Biochemist: A phenylalanine on a strand of our target, acetolactate synthase from Rhodobacterales, lies against the CDR2 loop of a nanobody.

The target sequence is: MVPVPSGQHVELTEVLLDDTPGETWARFRFVAPQIARDGGDISYETAIADMDALCRGLILPYLEEYDLDPRRIVISLSDRDVPFGAADPDATQFFEAYRPNAADCIWEEF

The starting nanobody is: QVQLQESGGGLVQAGGSLRLSCAASGHTSSINVMGWFRQAPGKEREFVGAIEWRAGETSYADSVKDRFTISRDNAKNTVYLEMNNLKPEDTAVYYCAASSSPWNLSNREKDYDYWGQGTQVTVSS

Folding the sequences together gives this model.
């Protein structure tokens, strides 16, 4: 379990280095059952703060530990395990992207 | 409200390539997913592919996988459908669609809130 501001259960399930955009993006994929639109109680607005905290508190240390220098960090939260590249219309998924800057995660429009 | 406008359709020979564009305007900050659908004469509208707006994650229908690519131009609020190795069965009206819902990368038509007018693609043998 990874601590986040909302207190919801969040587990990291996959880390991908994705070069398809023409630069390296690091994709951190989490399962967070409480964001489910059926039976969950975590809204997208609440999850934004959780993703910001994951980026700063888990992901930046992870990048430093493994000496990774991606141009972008992408966080996905899914209420169930959805494979990368799959379309699952019954799943609830929240995505955010950041530019890493030393000790910070900067939200940027592309 | 979001407005979508497709362009780039036309007539192309089998084996050829074509690139469709979908320009989004209006309240585009509310868009989470852009999708492409198509409808051949006498058939139901079917999913082609989708891209998540911020993260660039894509998904494709099996029938077009490896031949079609969806990309996004951040500066122009535009999504592209690059179609290669076109076949006569790809002949259809192609529609761009957008969803503001948090459950992204859906292949279900009903999950898309905004739709373009469509652009005709005709692949001759």
């Amino acid at each position: 379990m990874v601590p986040v501001p909302s207190g919801q259960h969040v587990e990291l399930t996959e880390v991908l280095l994705d070069d398809t955009p023409g630069e390296t993006w690091a994709r951190f994929r989490f399962v967070a059952p409480q964001i489910a639109r059926d039976g969950g109680d975590i809204s997208y607005e609440t999850a934004i703060a959780d993703m910001d905290a994951l980026c700063r508190g888990l992901i930046l240390p992870y990048l430093e530990e493994y000496d990774l220098d991606p141009r972008r960090i992408v966080i996905s939260l899914s209420d169930r395990d959805v494979p990368f590249g799959a379309a699952d219309p019954d799943a609830t998924q929240f995505f955010e992207a950041y530019r890493p800057n030393a000790a910070d995660c900067i939200w940027e429009e592309f | 409200q979001v407005q979508l406008q497709e362009s780039g359709g036309g007539l192309v020979q089998a084996g050829g390539s074509l690139r469709l564009s979908c320009a989004a305007s209006g309240h585009t900050s509310s868009i989470n997913v852009m999708g492409w659908f198509r409808q051949a004469p006498g058939k139901e509208r079917e999913f082609v592919g989708a891209i998540e707006w911020r993260a660039g994650e894509t998904s494709y229908a099996d029938s077009v996988k490896d031949r079609f690519t969806i990309s996004r131009d951040n500066a122009k609020n535009t999504v592209y459908l690059e179609m290669n190795n076109l076949k006569p069965e790809d002949t259809a009206v192609y529609y761009c669609a957008a969803s503001s819902s948090p459950w992204n990368l859906s292949n279900r038509e009903k999950d898309y809130d905004y739709w373009g007018q469509g652009t005709q693609v005709t692949v001759s043998s």

How do they meet?

Structural biologist: All structures and binding effects here are model predictions, not experimental findings. Numbering each chain sequentially, the nanobody's Glu52, Ala55 and Glu57 surround that target residue, Phe95, while CDR3 reaches target Arg37, Phe94 and the loop around Pro89. Each mutant is compared with the parent sequence, the best design so far.

Biochemist: Is the S59G+N104S mutant a stronger binder than the starting nanobody?

Structural biologist: No, it is predicted to be weaker. Ser59 in CDR2 hydrogen-bonds to the backbone of target Gly85, and Asn104 in CDR3 grazes target Gln93. Glycine lacks serine's hydroxyl, but the mutant has no reliable pose, and this pair alone cannot assign blame.

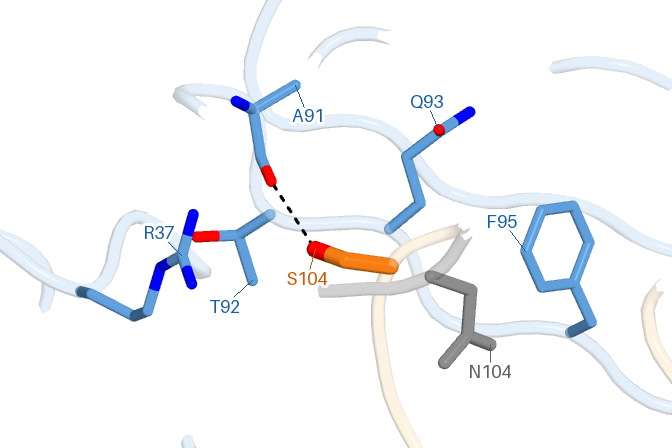
N104S near target Arg37, Gln93 and Phe95, with the old side chain gray, the new one orange and target residues blue. Dashes in these pictures mark polar contacts in a single prediction; the description keeps to bonds found in a majority of the models.

Biochemist: Is W103L a poorer binder than the parent sequence?

Structural biologist: Yes, poorer in the prediction. Trp103 in CDR3 rests against target Arg37. Leucine gives no dependable pose, perhaps because it cannot replace the broad ring.

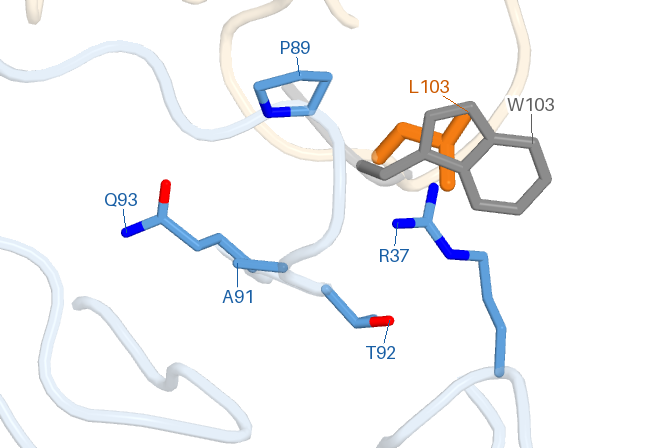
W103L near target Arg37, Thr92 and Gln93.

Biochemist: Which binds more strongly, G56A or the parent sequence?

Structural biologist: The mutant, by prediction, so G56A is carried forward. Gly56 in CDR2 only brushes target Arg27, whereas alanine sits against target Trp25. A methyl group on that ring plausibly outweighs the lost contact between binder Ala55 and target Val74.

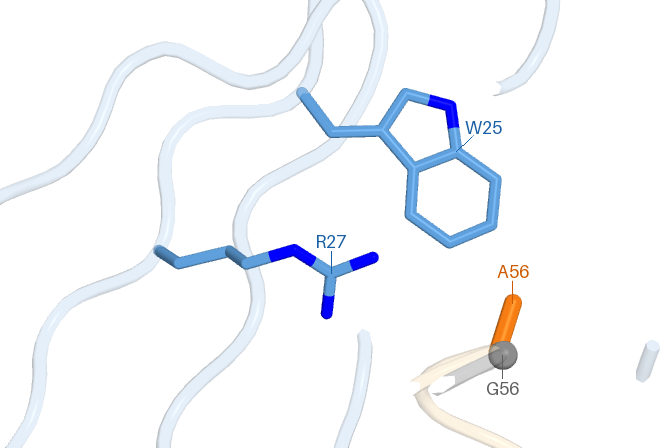
G56A beside target Trp25 and Arg27.

Biochemist: Does N104S alone bind less or more avidly than this new parent?

Structural biologist: About equally in the model, and it is not kept. Asn104 now hydrogen-bonds to the backbone of target Asp88 and Pro89, and serine retains the Asp88 bond. That points to S59G as the likelier cause of the earlier loss.

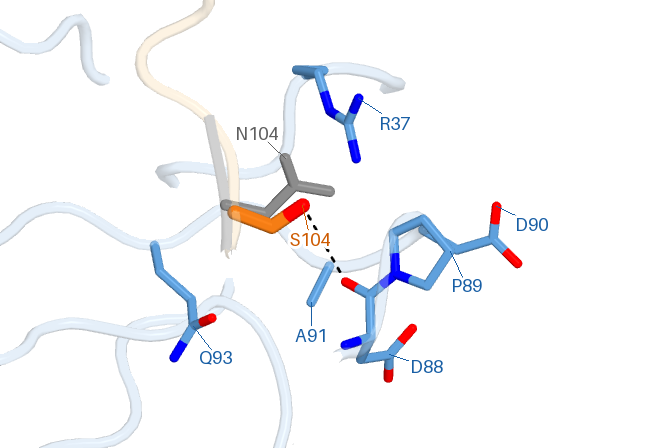
N104S beside target Asp88 and Pro89.

Biochemist: Does N104L compromise binding?

Structural biologist: Yes, the predicted loss is large, with no trustworthy pose. Unlike asparagine or serine, leucine's side chain cannot hydrogen-bond to that backbone, suggesting the position needs a polar group.

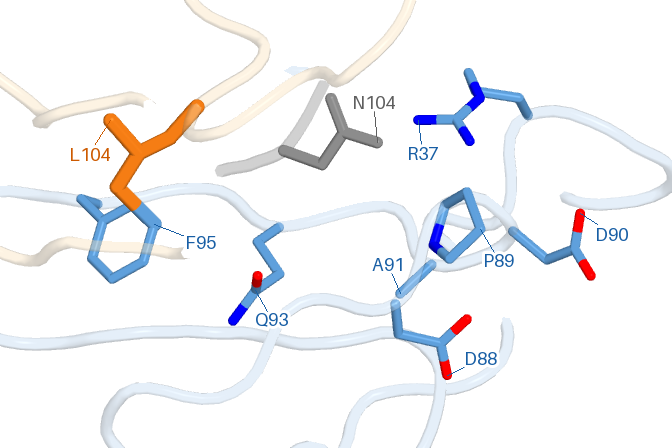
N104L beside target Asp88, Pro89 and Ala91.

Biochemist: Is E57Y a stronger binder?

Structural biologist: No, it is computed to be far weaker. Glu57 forms a salt bridge with target Arg29 and lies against Phe84 and Phe95. No clear pose emerges with tyrosine, which removes the charge and may crowd those rings.

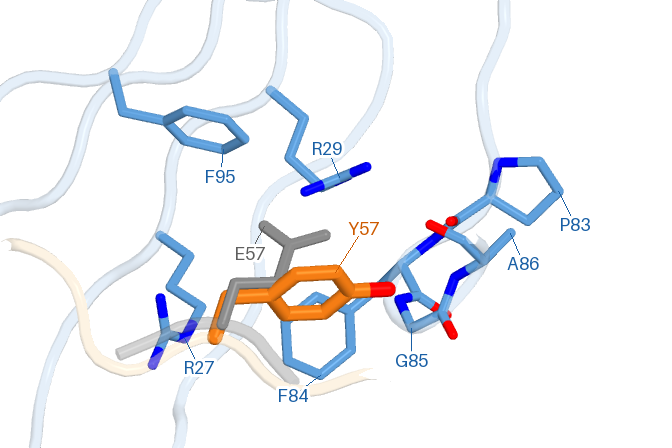
E57Y laid onto the parent's pose, near target Arg29, Phe84 and Phe95.

Biochemist: Is P102S a poorer binder?

Structural biologist: No, it is modelled as equivalent, and the parent stays. Pro102 in CDR3 only skims target Gln93 and Phe94, and serine makes no lasting contact, so there seems little to lose.

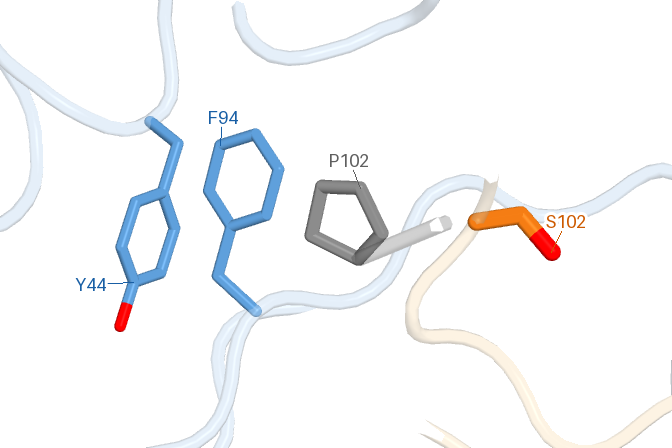
P102S near target Tyr44 and Phe94.

Biochemist: How does E57P+S106G rank against the parent sequence?

Structural biologist: The parent is predicted to bind far more strongly, and the mutant cannot be placed reliably. Proline removes the charge facing target Arg29, while Ser106 in CDR3 only grazes target Ala87 and Pro89. I suspect the salt bridge, though either substitution could alter loop shape.

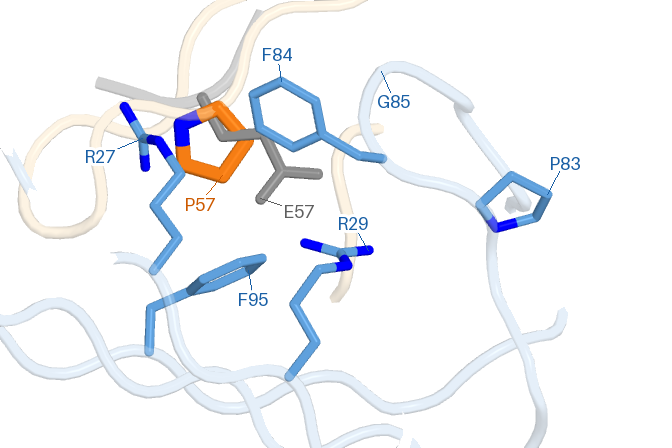
E57P laid onto the parent's pose, near target Arg29 and Phe84.

Biochemist: Does L105K bind less or more avidly?

Structural biologist: Much less avidly in the model, with no settled pose. Leu105 in CDR3 lightly touches target Ala86, Ala87, Asp88 and Gln93. Despite the nearby aspartate, lysine may put a charge where a nonpolar group fits better.

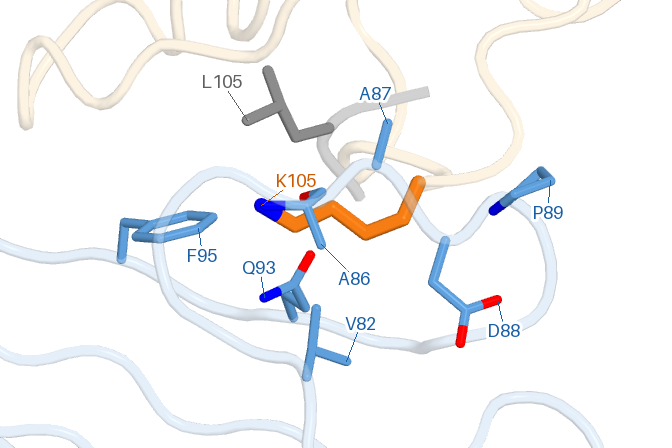
L105K laid onto the parent's pose, near target Ala87, Asp88 and Phe95.

Biochemist: Does S59E+P102F compromise binding?

Structural biologist: Yes, severely by prediction, leaving the pose uncertain. Ser59 in this parent hydrogen-bonds to the backbone of target Gly85 and Ala87, where glutamate may fit poorly. Pro102 makes little contact, but a bulky phenylalanine there could also interfere.

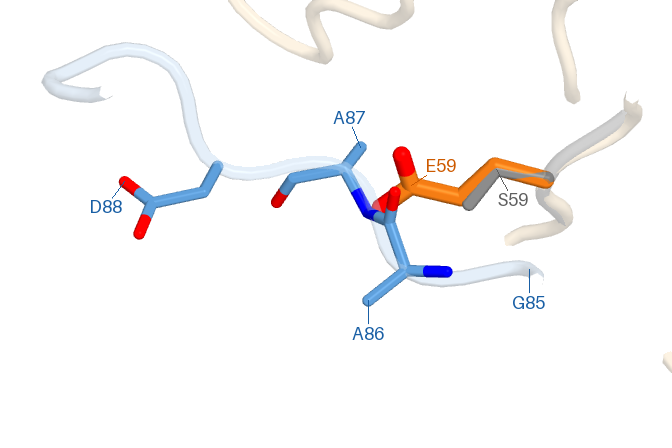
S59E laid onto the parent's pose, near target Gly85 and Ala87.

Biochemist: Is W103I+L105I a stronger binder?

Structural biologist: No, it is expected to be weaker. Trp103 leans on target Arg37 and shares a backbone hydrogen bond with Gln93, whereas Ile103 merely brushes both. Ile105, like leucine, touches the target loop lightly, and binder Asn104 loses its bond to target Pro89. The missing tryptophan is the likelier cause, given W103L.

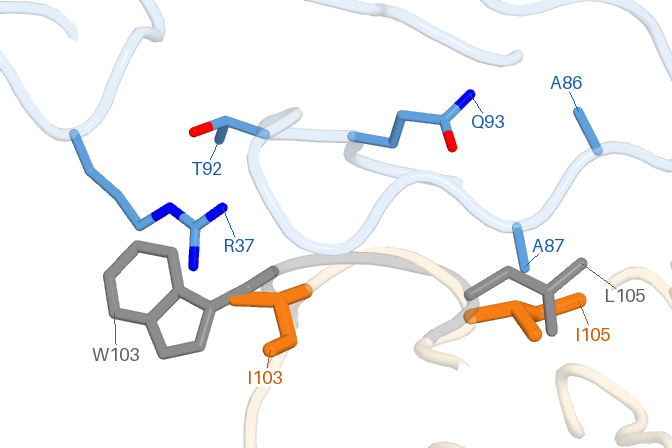
W103I+L105I near target Arg37, Ala87 and Gln93.

Biochemist: Is T58H+S59Y a poorer binder?

Structural biologist: Yes, far poorer in the model, without a convincing pose. Thr58 in CDR2 scarcely meets target Gly85. Tyrosine probably cannot reproduce Ser59's close backbone bonds, although histidine may share the blame.

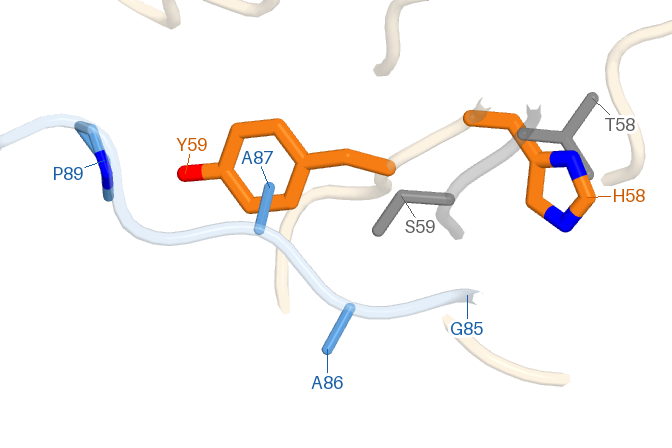
T58H+S59Y beside target Gly85, Ala86 and Ala87.

Biochemist: Which binds more strongly, N32R or the parent sequence?

Structural biologist: The mutant is predicted to be stronger, so N32R joins G56A. Asn32 in CDR1 has no steady contact, but the longer arginine lies against target Tyr44, on a helix, and hydrogen-bonds to it. Binder Arg54 also gains contact with target Trp107 and bonds to the backbone of Ala97 and Glu108, so part of the benefit may be indirect.

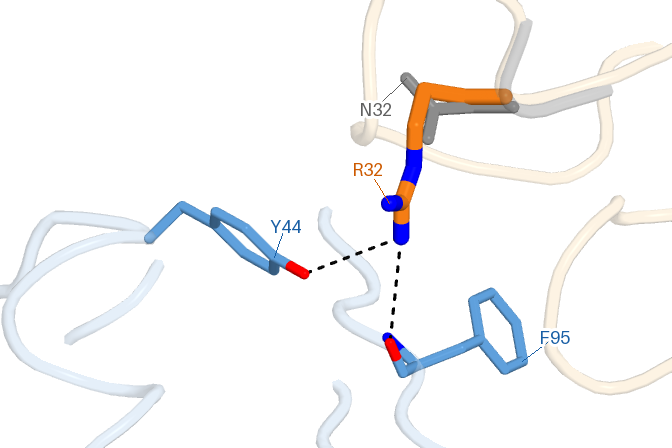
N32R with target Tyr44 and Phe95.

Biochemist: Does R54Y bind less or more avidly than that parent?

Structural biologist: Less avidly, as computed. Besides those new contacts, Arg54 in CDR2 forms a salt bridge with target Glu96 and touches Phe110. Tyrosine keeps only the Phe110 contact, suggesting that arginine's charge and hydrogen-bond donors matter.

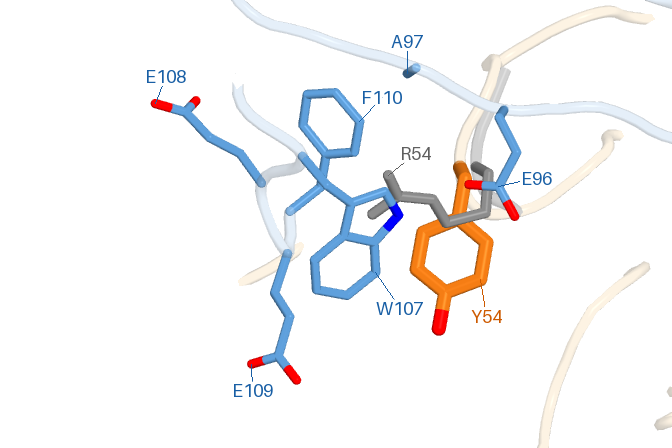
R54Y among target Glu96, Trp107 and Phe110.

Biochemist: Does W103L compromise binding in this background?

Structural biologist: Yes, the predicted loss is large. Leucine keeps the contact with target Arg37 and the backbone bond to Gln93, but loses tryptophan's packing against Thr92 and Phe94. Binder Glu57 and Ser59 also lose their bonds to the target loop, so the ring may help seat the whole nanobody.

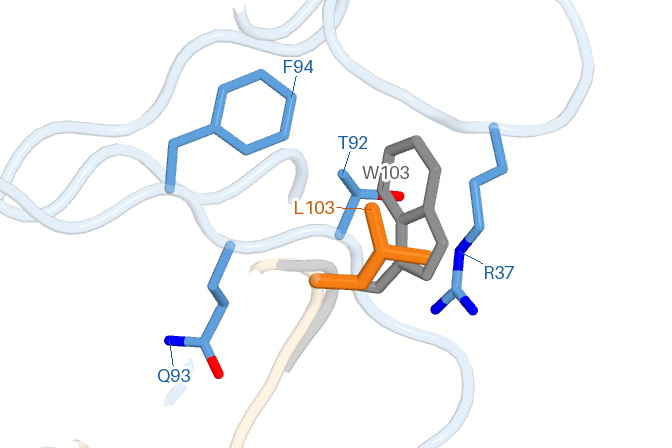
W103L near target Arg37, Thr92 and Phe94.

Biochemist: Is S59D+D111S a stronger binder?

Structural biologist: No, far weaker by prediction, with no reliable pose. Aspartate's side chain cannot donate a hydrogen bond as Ser59 can, which may matter beside target Gly85 and Ala87. Asp111 in CDR3 only grazes target Pro89, but its effect is not isolated.

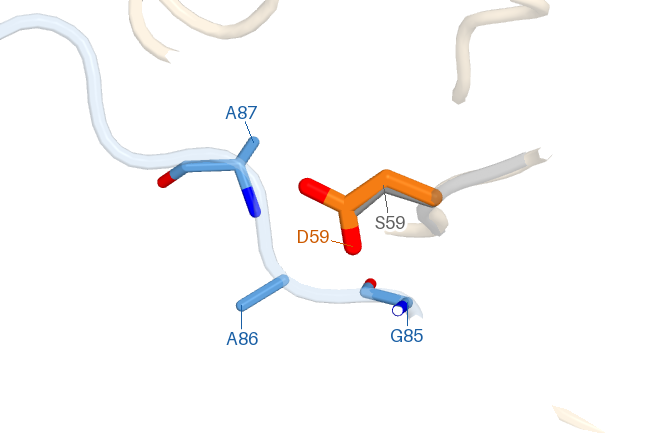
S59D laid onto the parent's pose, near target Gly85 and Ala87.

Biochemist: Is P102I+L105I a poorer binder?

Structural biologist: No, it is modelled as a better binder, and both substitutions are kept. Ile105 retains leucine's contact with target Ala87 and backbone bond to Asp88, and adds packing against Phe95. Ile102 has no steady contact, where proline had little. Binder Arg54 gains contact with target Phe95, and binder Trp103 trades target Arg37 for Tyr44. Better nonpolar packing may outweigh the hydrogen bonds lost from binder Arg32 to target Tyr44 and from binder Asn104 to target Asp88, but neither substitution earns the credit alone.

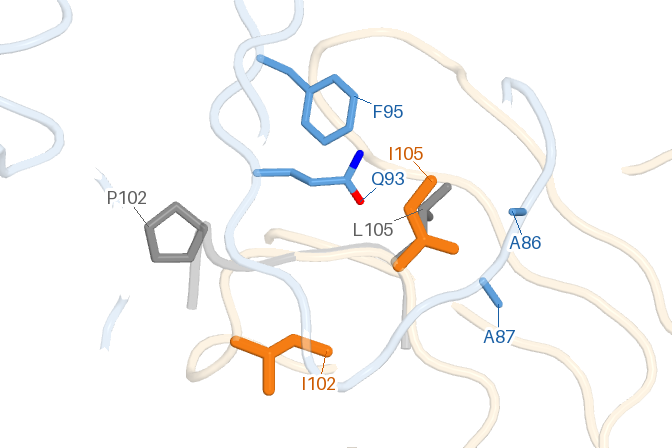
P102I+L105I with target Ala87, Gln93 and Phe95.

Biochemist: How does R54S+S59R rank against the parent sequence?

Structural biologist: The parent is expected to bind far more strongly, and the mutant's pose is unresolved. Serine cannot replace Arg54's salt bridge to target Glu96, and arginine may be too large for Ser59's place beside target Gly85 and Ala87. Either could account for the loss.

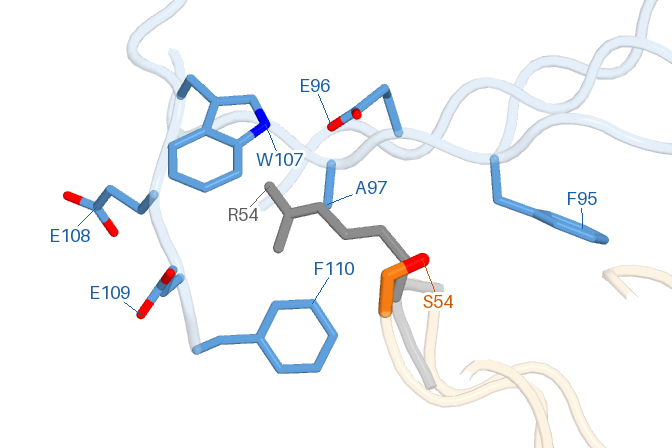
R54S laid onto the parent's pose, near target Glu96 and Trp107.

Biochemist: Which design is best overall?

Structural biologist: G56A+N32R+P102I+L105I, which is predicted to bind far better than the start.

Its sequence is: QVQLQESGGGLVQAGGSLRLSCAASGHTSSIRVMGWFRQAPGKEREFVGAIEWRAAETSYADSVKDRFTISRDNAKNTVYLEMNNLKPEDTAVYYCAASSSIWNISNREKDYDYWGQGTQVTVSS

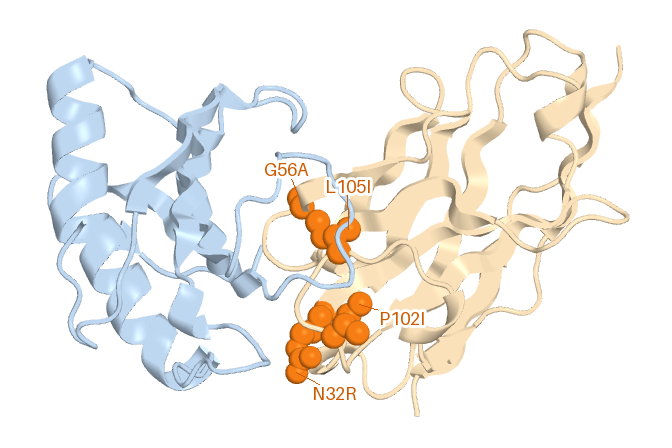
The final complex, with the target pale blue, the nanobody pale orange and the substituted side chains as orange spheres.

Biochemist: What does this target want from a binder?

Structural biologist: The predictions favor packing around target Phe95, flanked by complementary charges: binder Arg54 for target Glu96, and binder Glu57 for target Arg29. Along the backbone of the target loop from Gly85 to Ala91, they favor small polar side chains, serine at binder position 59 and asparagine or serine at 104. They also favor alanine at 56 against target Trp25, tryptophan at 103 against target Phe94, and a nonpolar residue at 105, with isoleucine helping when paired with Ile102. Arginine at 32 helps on introduction, although its hydrogen bond does not persist.

They argue against removing the charges at 54 and 57, shrinking Trp103, or placing leucine at 104 or lysine at 105. Every mutant that replaces Ser59 also fares worse, though always alongside another substitution.